# A minibinder on the surface loops of the phosphatase PhoE

The surface that the binder covers on PhoE, a broad specificity phosphatase from Pseudomonadota, is built mostly of loops. These present nonpolar side chains alongside backbone groups available for hydrogen bonding. The binder is a helical miniprotein of 94 residues.

Target sequence: MSKIHLIRHGQSEFNAAYTGNGDVMIFDAPLTERGHTQAKATRHRVADLGIETVICSPLTRAIQTARHIFPSTAMHVHPETREHLAHSCDVGVPPAQLQATFPDMEFDHLPEVWWHQGPLNALGIPVEPWDVFDARIARLKAELHAWKGRPLAVVCHGHVIRGLTGITPDNCDIVELEA

Starting binder sequence: MAELTDEELDRLDFSDPADLRLSAQAVNAVPPGKLSPRAARRYAQGYAFFIYIYLRTPEQRESLRKAFIERFGEPAYELFMAEFDRLLAERDAQ

Predicted structure:
């Protein structure tokens, strides 16, 4: 039976700084030291799952998490696994910058702006409407169910996992998506 | 988050990620209509470090303009965009 494991990234600098009182303006926030530790520990939790294929979000915190968990596995960077764009941390960087940061990975399939494009708020953030996000997650769910190369791991984000499963994950939680 | 004083704004170093975050957090805390000319220019400087591929088309600029003016006022928007355009031109010339 094909299995799909959804993994939320480790604690990010945005997670650590966020107090609930507006955007803390940390674009494409990387993992904290704690986030790196969480991701390293998660490697042991997935070791026996026989993961054949790894998909990850192009947001830096997801890539960093995936590299800790799956250090020897080539990753498929998939832009549709990106978070609901609500805050600065959910705005990505162009593929050239990702390539400079992660020189051993492939980003040339990504468009220059692979995150949600739309009206900007006063802080320059292109907030993704919920109906647009919901439609994206419905398409992603169908794509994942059709994905070959199982067992599959998807390193992504809280709202994405909630949208796919109804379960709200903590950092580095592993949630099963029923095939 | 408390507003930064003019002295605190002047000390910001945008090559330091912590100062970029502090600058952005300080702008986010500013009440409607209260963004000073100095803060508007400093915000443009911090913003340019993060997202220099935006605000290149009339559509992108108009999208920001409406929301920015509603929040911070037209004089602050004009200063922000003037400084952003200056920095963008410097970047494109490199």

All structures and binding changes described here come from computation on predicted interfaces, and none is measured. Each trial mutates the incumbent, the best design so far, and is compared with it.

At the start, binder helix 2 lies along target residues D23 to I26, helix 4 meets target F27 and the patch around W115, and helix 5 follows the target loop from P119 to A122.

## Helices 2 and 4

Trial 1 makes F50->M, replacing a helix 4 ring that rests against target F27. Predicted binding drops, and the variant cannot be placed reliably on the target. A flexible methionine may be a poor substitute for a flat aromatic face.

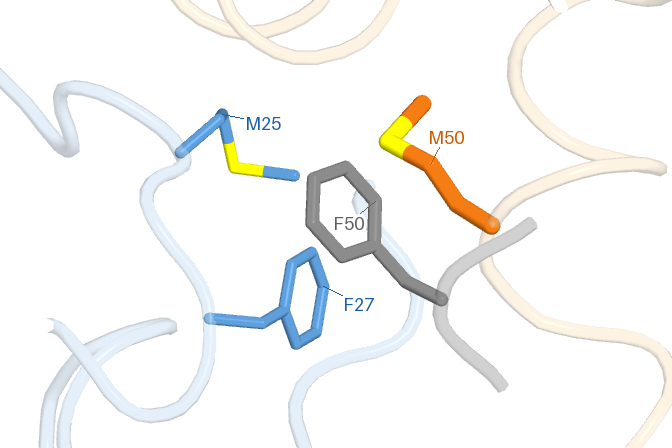
F50->M near target M25 and F27, with the old side chain in gray, the new one in orange and target residues in blue. Only one of the repeated predictions is pictured each time, with dashes for its possible hydrogen bonds; a bond that most other predictions lack is treated as absent in the text.

Trial 2 introduces A24->K/F68->D. Binder A24, in helix 2, sits against target M25, while F68, in helix 5, only grazes target A122. In this binder, the pair sharply reduces predicted binding. No dependable pose emerges. Either charge could be costly in nonpolar surroundings, but their effects cannot be separated.

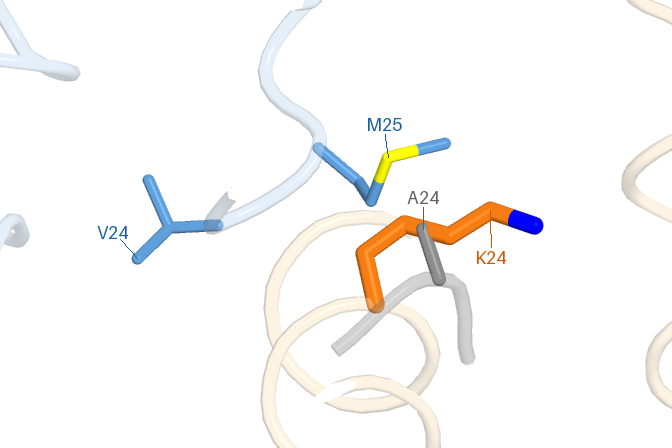
A24->K beside target V24 and M25.

Trial 3 tests Y54->R in helix 4, where the tyrosine contacts target V91 and W115 and hydrogen-bonds to the latter. Carrying arginine, the binder is impaired in modelled binding relative to the incumbent. Its placement is uncertain, though a charge plausibly suits this hydrophobic patch poorly.

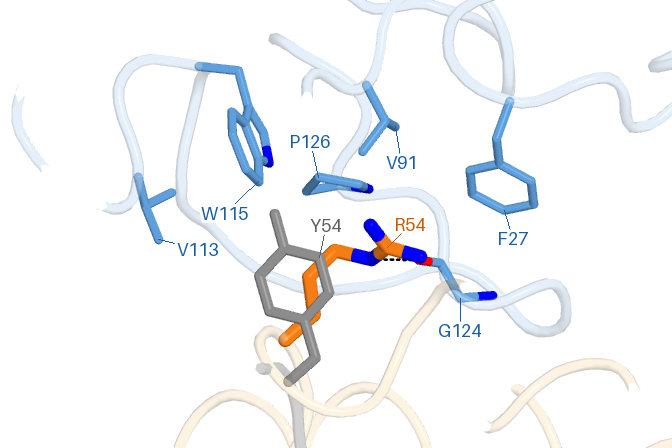
Y54->R among target F27, V91, V113 and W115.

Trial 4, A48->P/Y54->L, replaces the same tyrosine along with a loop alanine that has no steady target contact. According to the prediction, this variant binds better than the incumbent, and it takes over that role. The binder shifts, leaving its P48 just within reach of target F27 and its L54 without a steady partner. Binder R21 and A24 gain contacts with target A17 and V24, respectively, while binder Q25 loses its hydrogen bond to the target V24 backbone and binder N28 leaves target L123. Proline may stiffen the loop in a useful shape, but neither mutation is tested alone.

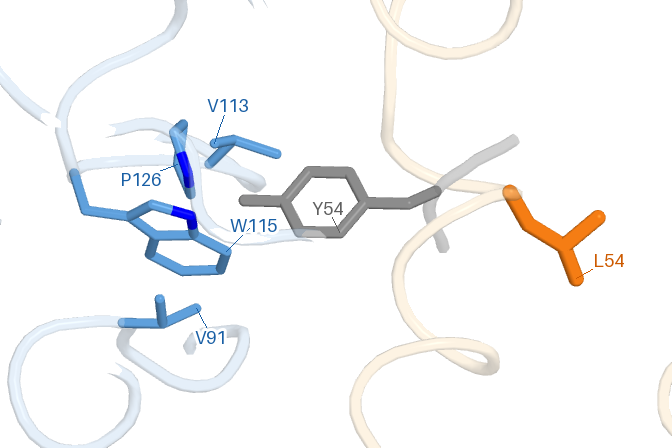
Y54->L with target V91, V113, W115 and P126.

## Helices 4 and 5

Trial 5 makes I53->V at a helix 4 position that now lacks steady contact with the target. Should the binder carry this mutation, its affinity is expected to hold roughly steady, so the incumbent stays. The valine brushes target P94 and V113, suggesting that this pose depends little on the missing methyl group.

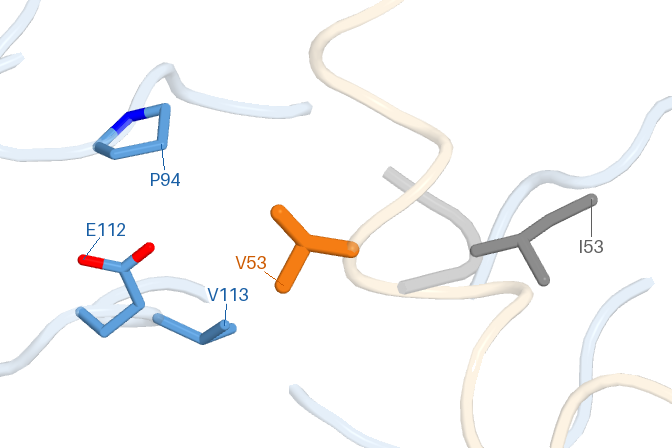
I53->V near target P94, E112 and V113.

Trial 6, F49->V/L64->V, shrinks two binder side chains: F49 of helix 4 lies against target F27, and L64 of helix 5 against target L120. As far as predicted binding goes, the pair is strongly detrimental. The complex is no longer well defined. Valine has less reach and favors helices less than either original residue, so both packing and helix stability may suffer.

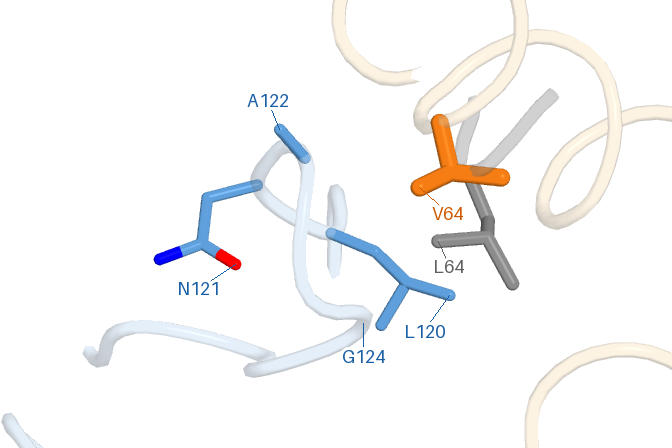
L64->V beside target L120, N121 and A122.

Trial 7 applies F49->H/A67->Q, changing that same partner of target F27 and a helix 5 alanine that nestles against target N121 and A122. Computed binding drops steeply, and no reliable arrangement is found. Histidine may be too polar for F27, or glutamine too large for so close an approach to the loop.

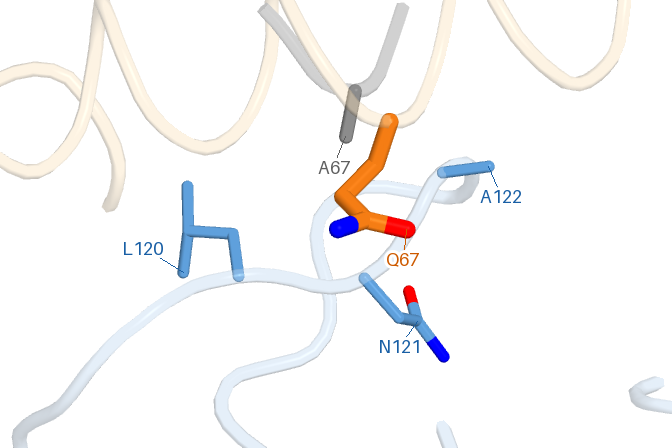
A67->Q facing target L120, N121 and A122.

Trial 8 makes Y52->H/R71->L. Binder Y52, in helix 4, leans on target P94, and R71, in helix 5, on target A122. In this binder, the two mutations greatly reduce modelled binding. Their new contacts are unresolved. Tyrosine rings often stack well on proline and arginine has a long reach, so either loss could matter.

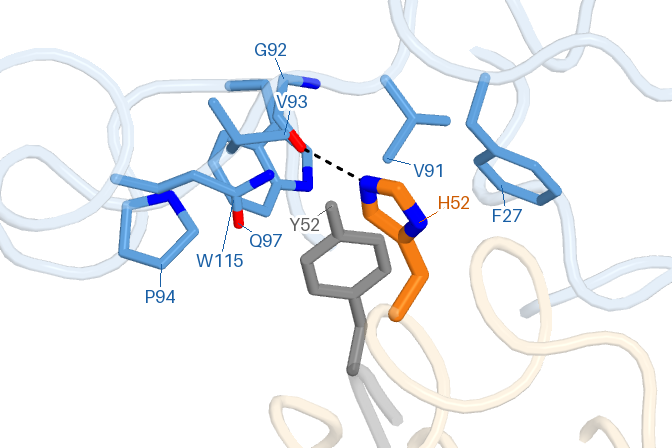
Y52->H near target V93, P94, Q97 and W115.

Trial 9, Q60->N/F68->L, lies within helix 5. Binder Q60 touches target G118 and L120 and hydrogen-bonds to the G118 backbone, whereas binder F68 only skims target A122. Carrying both mutations, the binder is predicted to be impaired relative to the incumbent. Its pose is uncertain. The shorter amide might miss the backbone, or leucine might support the binder's fold less well than phenylalanine.

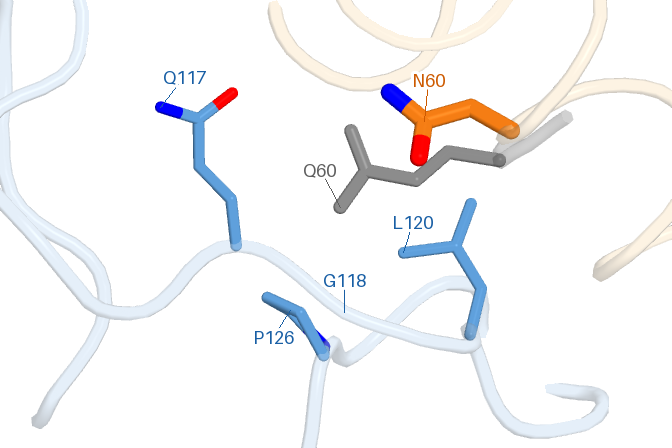
Q60->N with target Q117, G118 and L120.

Trial 10, G46->N/Q60->R, changes the same glutamine and a loop glycine with no steady target partner. According to the prediction, the variant binds better, and it becomes the incumbent. The pose shifts again. Binder N46 lightly touches target M25 and F27, and R60 keeps the contact with target L120 but gives up those with G118. Elsewhere, binder L20 gains target I26, Y47 gains target L123, and F50 gains target P94. This added nonpolar packing may explain the gain, although neither mutation can be credited separately.

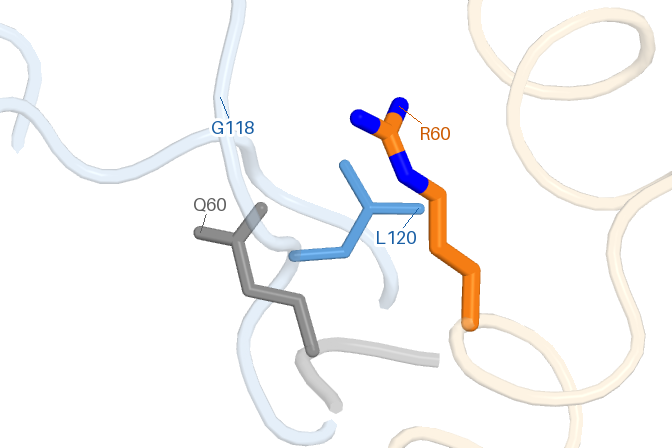
Q60->R beside target G118 and L120.

Trial 11 repeats I53->V on the new incumbent, where the isoleucine still has no steady target contact. Should the binder carry valine now, its predicted affinity falls sharply. No trustworthy pose remains, and the contacts do not explain why. Set beside trial 5, the result shows that a mutation tolerated in one background need not be tolerated in the next.

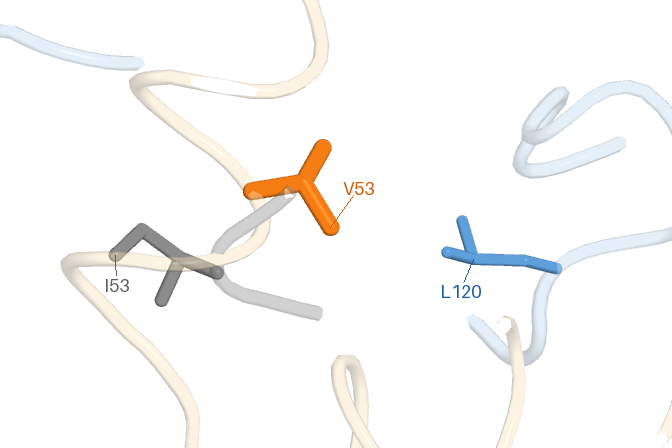
I53->V shown with target L120.

## Helix 2 and the loop before helix 4

Trial 12 makes L20->V in helix 2, where the leucine lies against target I26. As far as computed binding goes, the mutation is strongly detrimental. Valine loses I26 and makes only glancing contact with target M25, which suggests that the position needs leucine's length as well as its hydrophobicity.

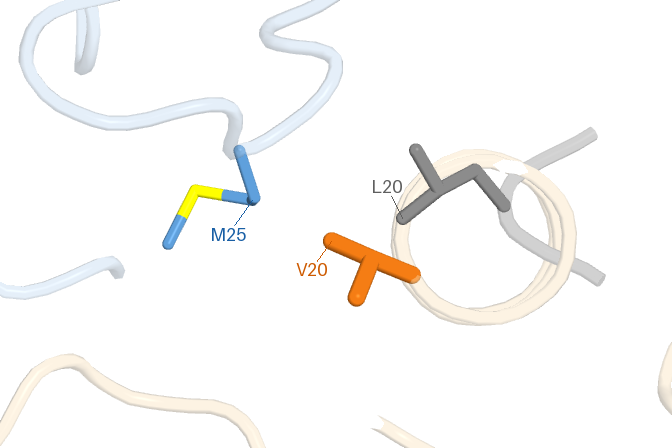
L20->V near target M25.

Trial 13 tests Y47->H. This binder loop tyrosine contacts target M25, F27 and L123 and hydrogen-bonds to the L123 backbone. With histidine, predicted binding drops steeply, and the binder has no well-supported placement. The smaller, more polar ring probably cannot bridge the two target loops or reach the same backbone group.

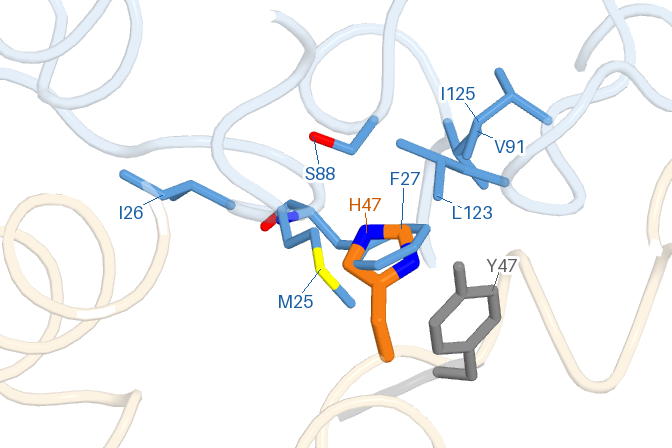
Y47->H among target M25, I26, F27 and L123.

Trial 14 introduces N28->Y/I51->T. Binder N28, in helix 2, grazes target G22 and V24, while I51, in helix 4, presses against target F27. In this binder, the pair greatly reduces expected binding. The resulting contacts cannot be assigned. Tyrosine may crowd the target loop, or threonine may offer F27 too little nonpolar surface.

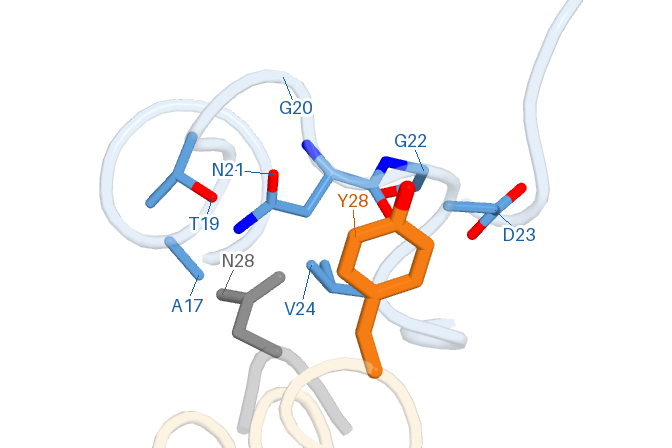
N28->Y along target N21, G22, D23 and V24.

## Around target F27 and the L120 loop

Trial 15 makes L64->K in helix 5, where the leucine now contacts target A122. Carrying lysine, the binder is severely impaired in predicted binding relative to the incumbent. It settles into no clear pose. Together with trial 6, this is consistent with a need for a sizeable, uncharged side chain here.

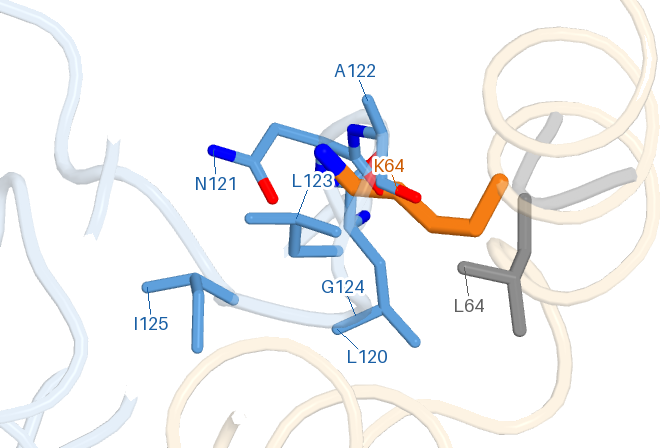
L64->K beside target L120, N121, A122 and L123.

Trial 16, P48->V/R60->Q, replaces the binder's loop proline, now resting on target F27, and the arginine lying along target L120. According to the prediction, the variant binds far worse than the incumbent. Its interface is undefined. Glutamine served at position 60 in earlier incumbents, which casts suspicion on the loss of proline, but the background has since changed.

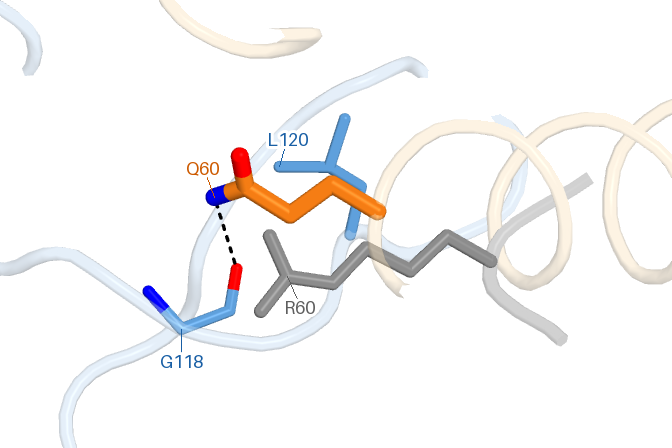
R60->Q near target G118 and L120.

Trial 17, P48->A/I51->G, trims two binder residues that both contact target F27. Should the binder carry the pair, its modelled affinity falls. A48 has no steady contact, and G51 scarcely reaches F27. Binder F50 moves from target P94 to F27, binder Y52 gains a hydrogen bond to target Q97, and binder I53 meets target W115. Meanwhile, binder Y47 and L55 lose their packing against target L123 and L120, respectively. The new contacts apparently do not make up for those lost.

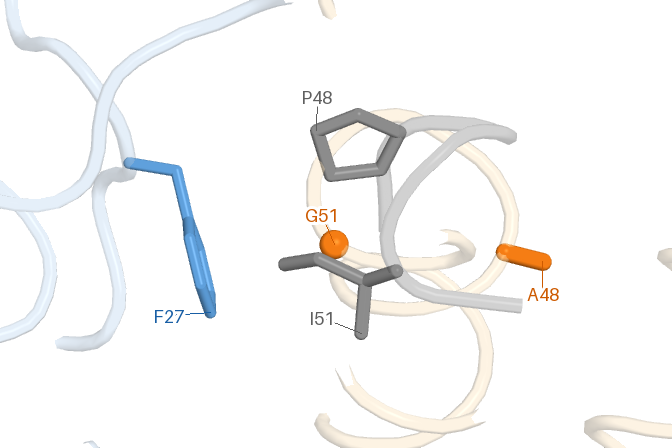
P48->A/I51->G around target F27.

Trial 18 makes F80->Y in helix 6, where the phenylalanine has no steady contact with the target. As far as predicted binding goes, the mutation is strongly beneficial, and it is carried forward. The pose shifts, with Y80 only brushing target A122 and L123. Binder A24 gains target G22, and binder F72 gains target A122. Lost are the salt bridge from binder R21 to target E13 and the contacts of binder L55 and A67 with target L120 and A122, respectively. The added hydroxyl may act indirectly by reseating the binder, since its own slight contacts hardly explain so large a gain.

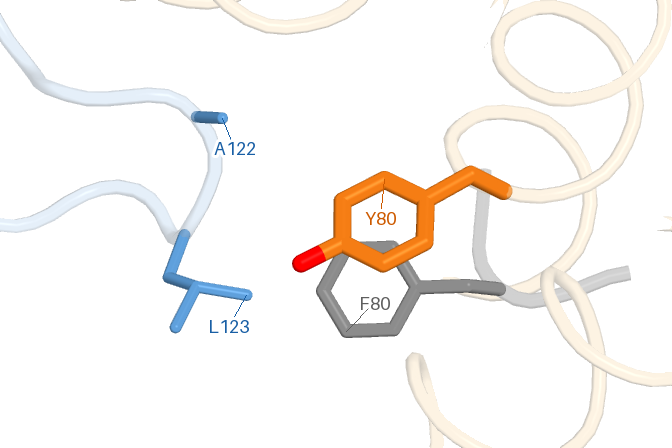
F80->Y beside target A122 and L123.

## The interface as a whole

The best design is that of trial 18, which carries G46->N/A48->P/Y54->L/Q60->R/F80->Y. It is predicted to bind far better than the starting design, and its interface is modelled with confidence.

Final binder sequence: MAELTDEELDRLDFSDPADLRLSAQAVNAVPPGKLSPRAARRYAQNYPFFIYILLRTPERRESLRKAFIERFGEPAYELYMAEFDRLLAERDAQ

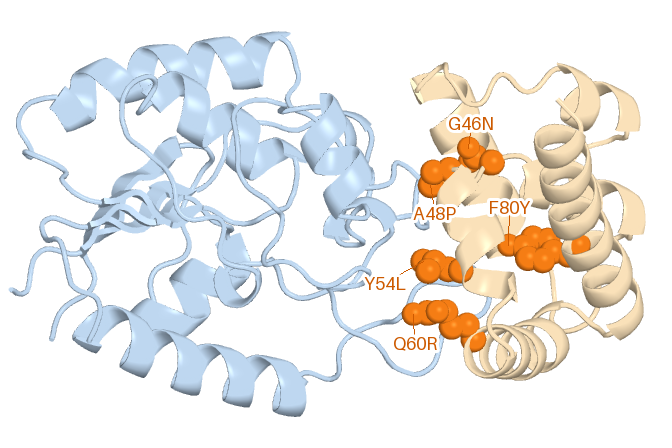
The final complex, with the target in pale blue, the binder in pale orange and side chains that differ from the start as orange spheres.

The predictions favor a nonpolar cluster around target F27, formed by binder Y47, P48 and I51. The clearest case is tyrosine at 47, whose ring spans target M25, F27 and L123 while the residue also hydrogen-bonds to the L123 backbone. Support for proline at 48 and a bulky aliphatic residue at 51 comes from paired mutations. Flanking this cluster, leucine is favored at binder position 20 to reach target I26, and an aromatic ring at 50 covers target V93, P94 and W115. Binder R21 extends the interface to target A17 and T19.

Along the other target loop, the favored design offers hydrogen bonds from binder R60 to target Q117 and from binder S63 to the target L120 backbone. Its R71 and F72 cover target A122, with leucine preferred at binder position 64 and tyrosine at 80. Alanines at binder positions 24 and 67 lie close against the target and are probably best kept small.

The predictions disfavor shortening the nonpolar contact residues, making the partners of target F27 more polar, and placing a positive charge at binder position 54 or 64. They also favor retaining binder I53, since even a residue without steady target contact can matter once the pose has shifted.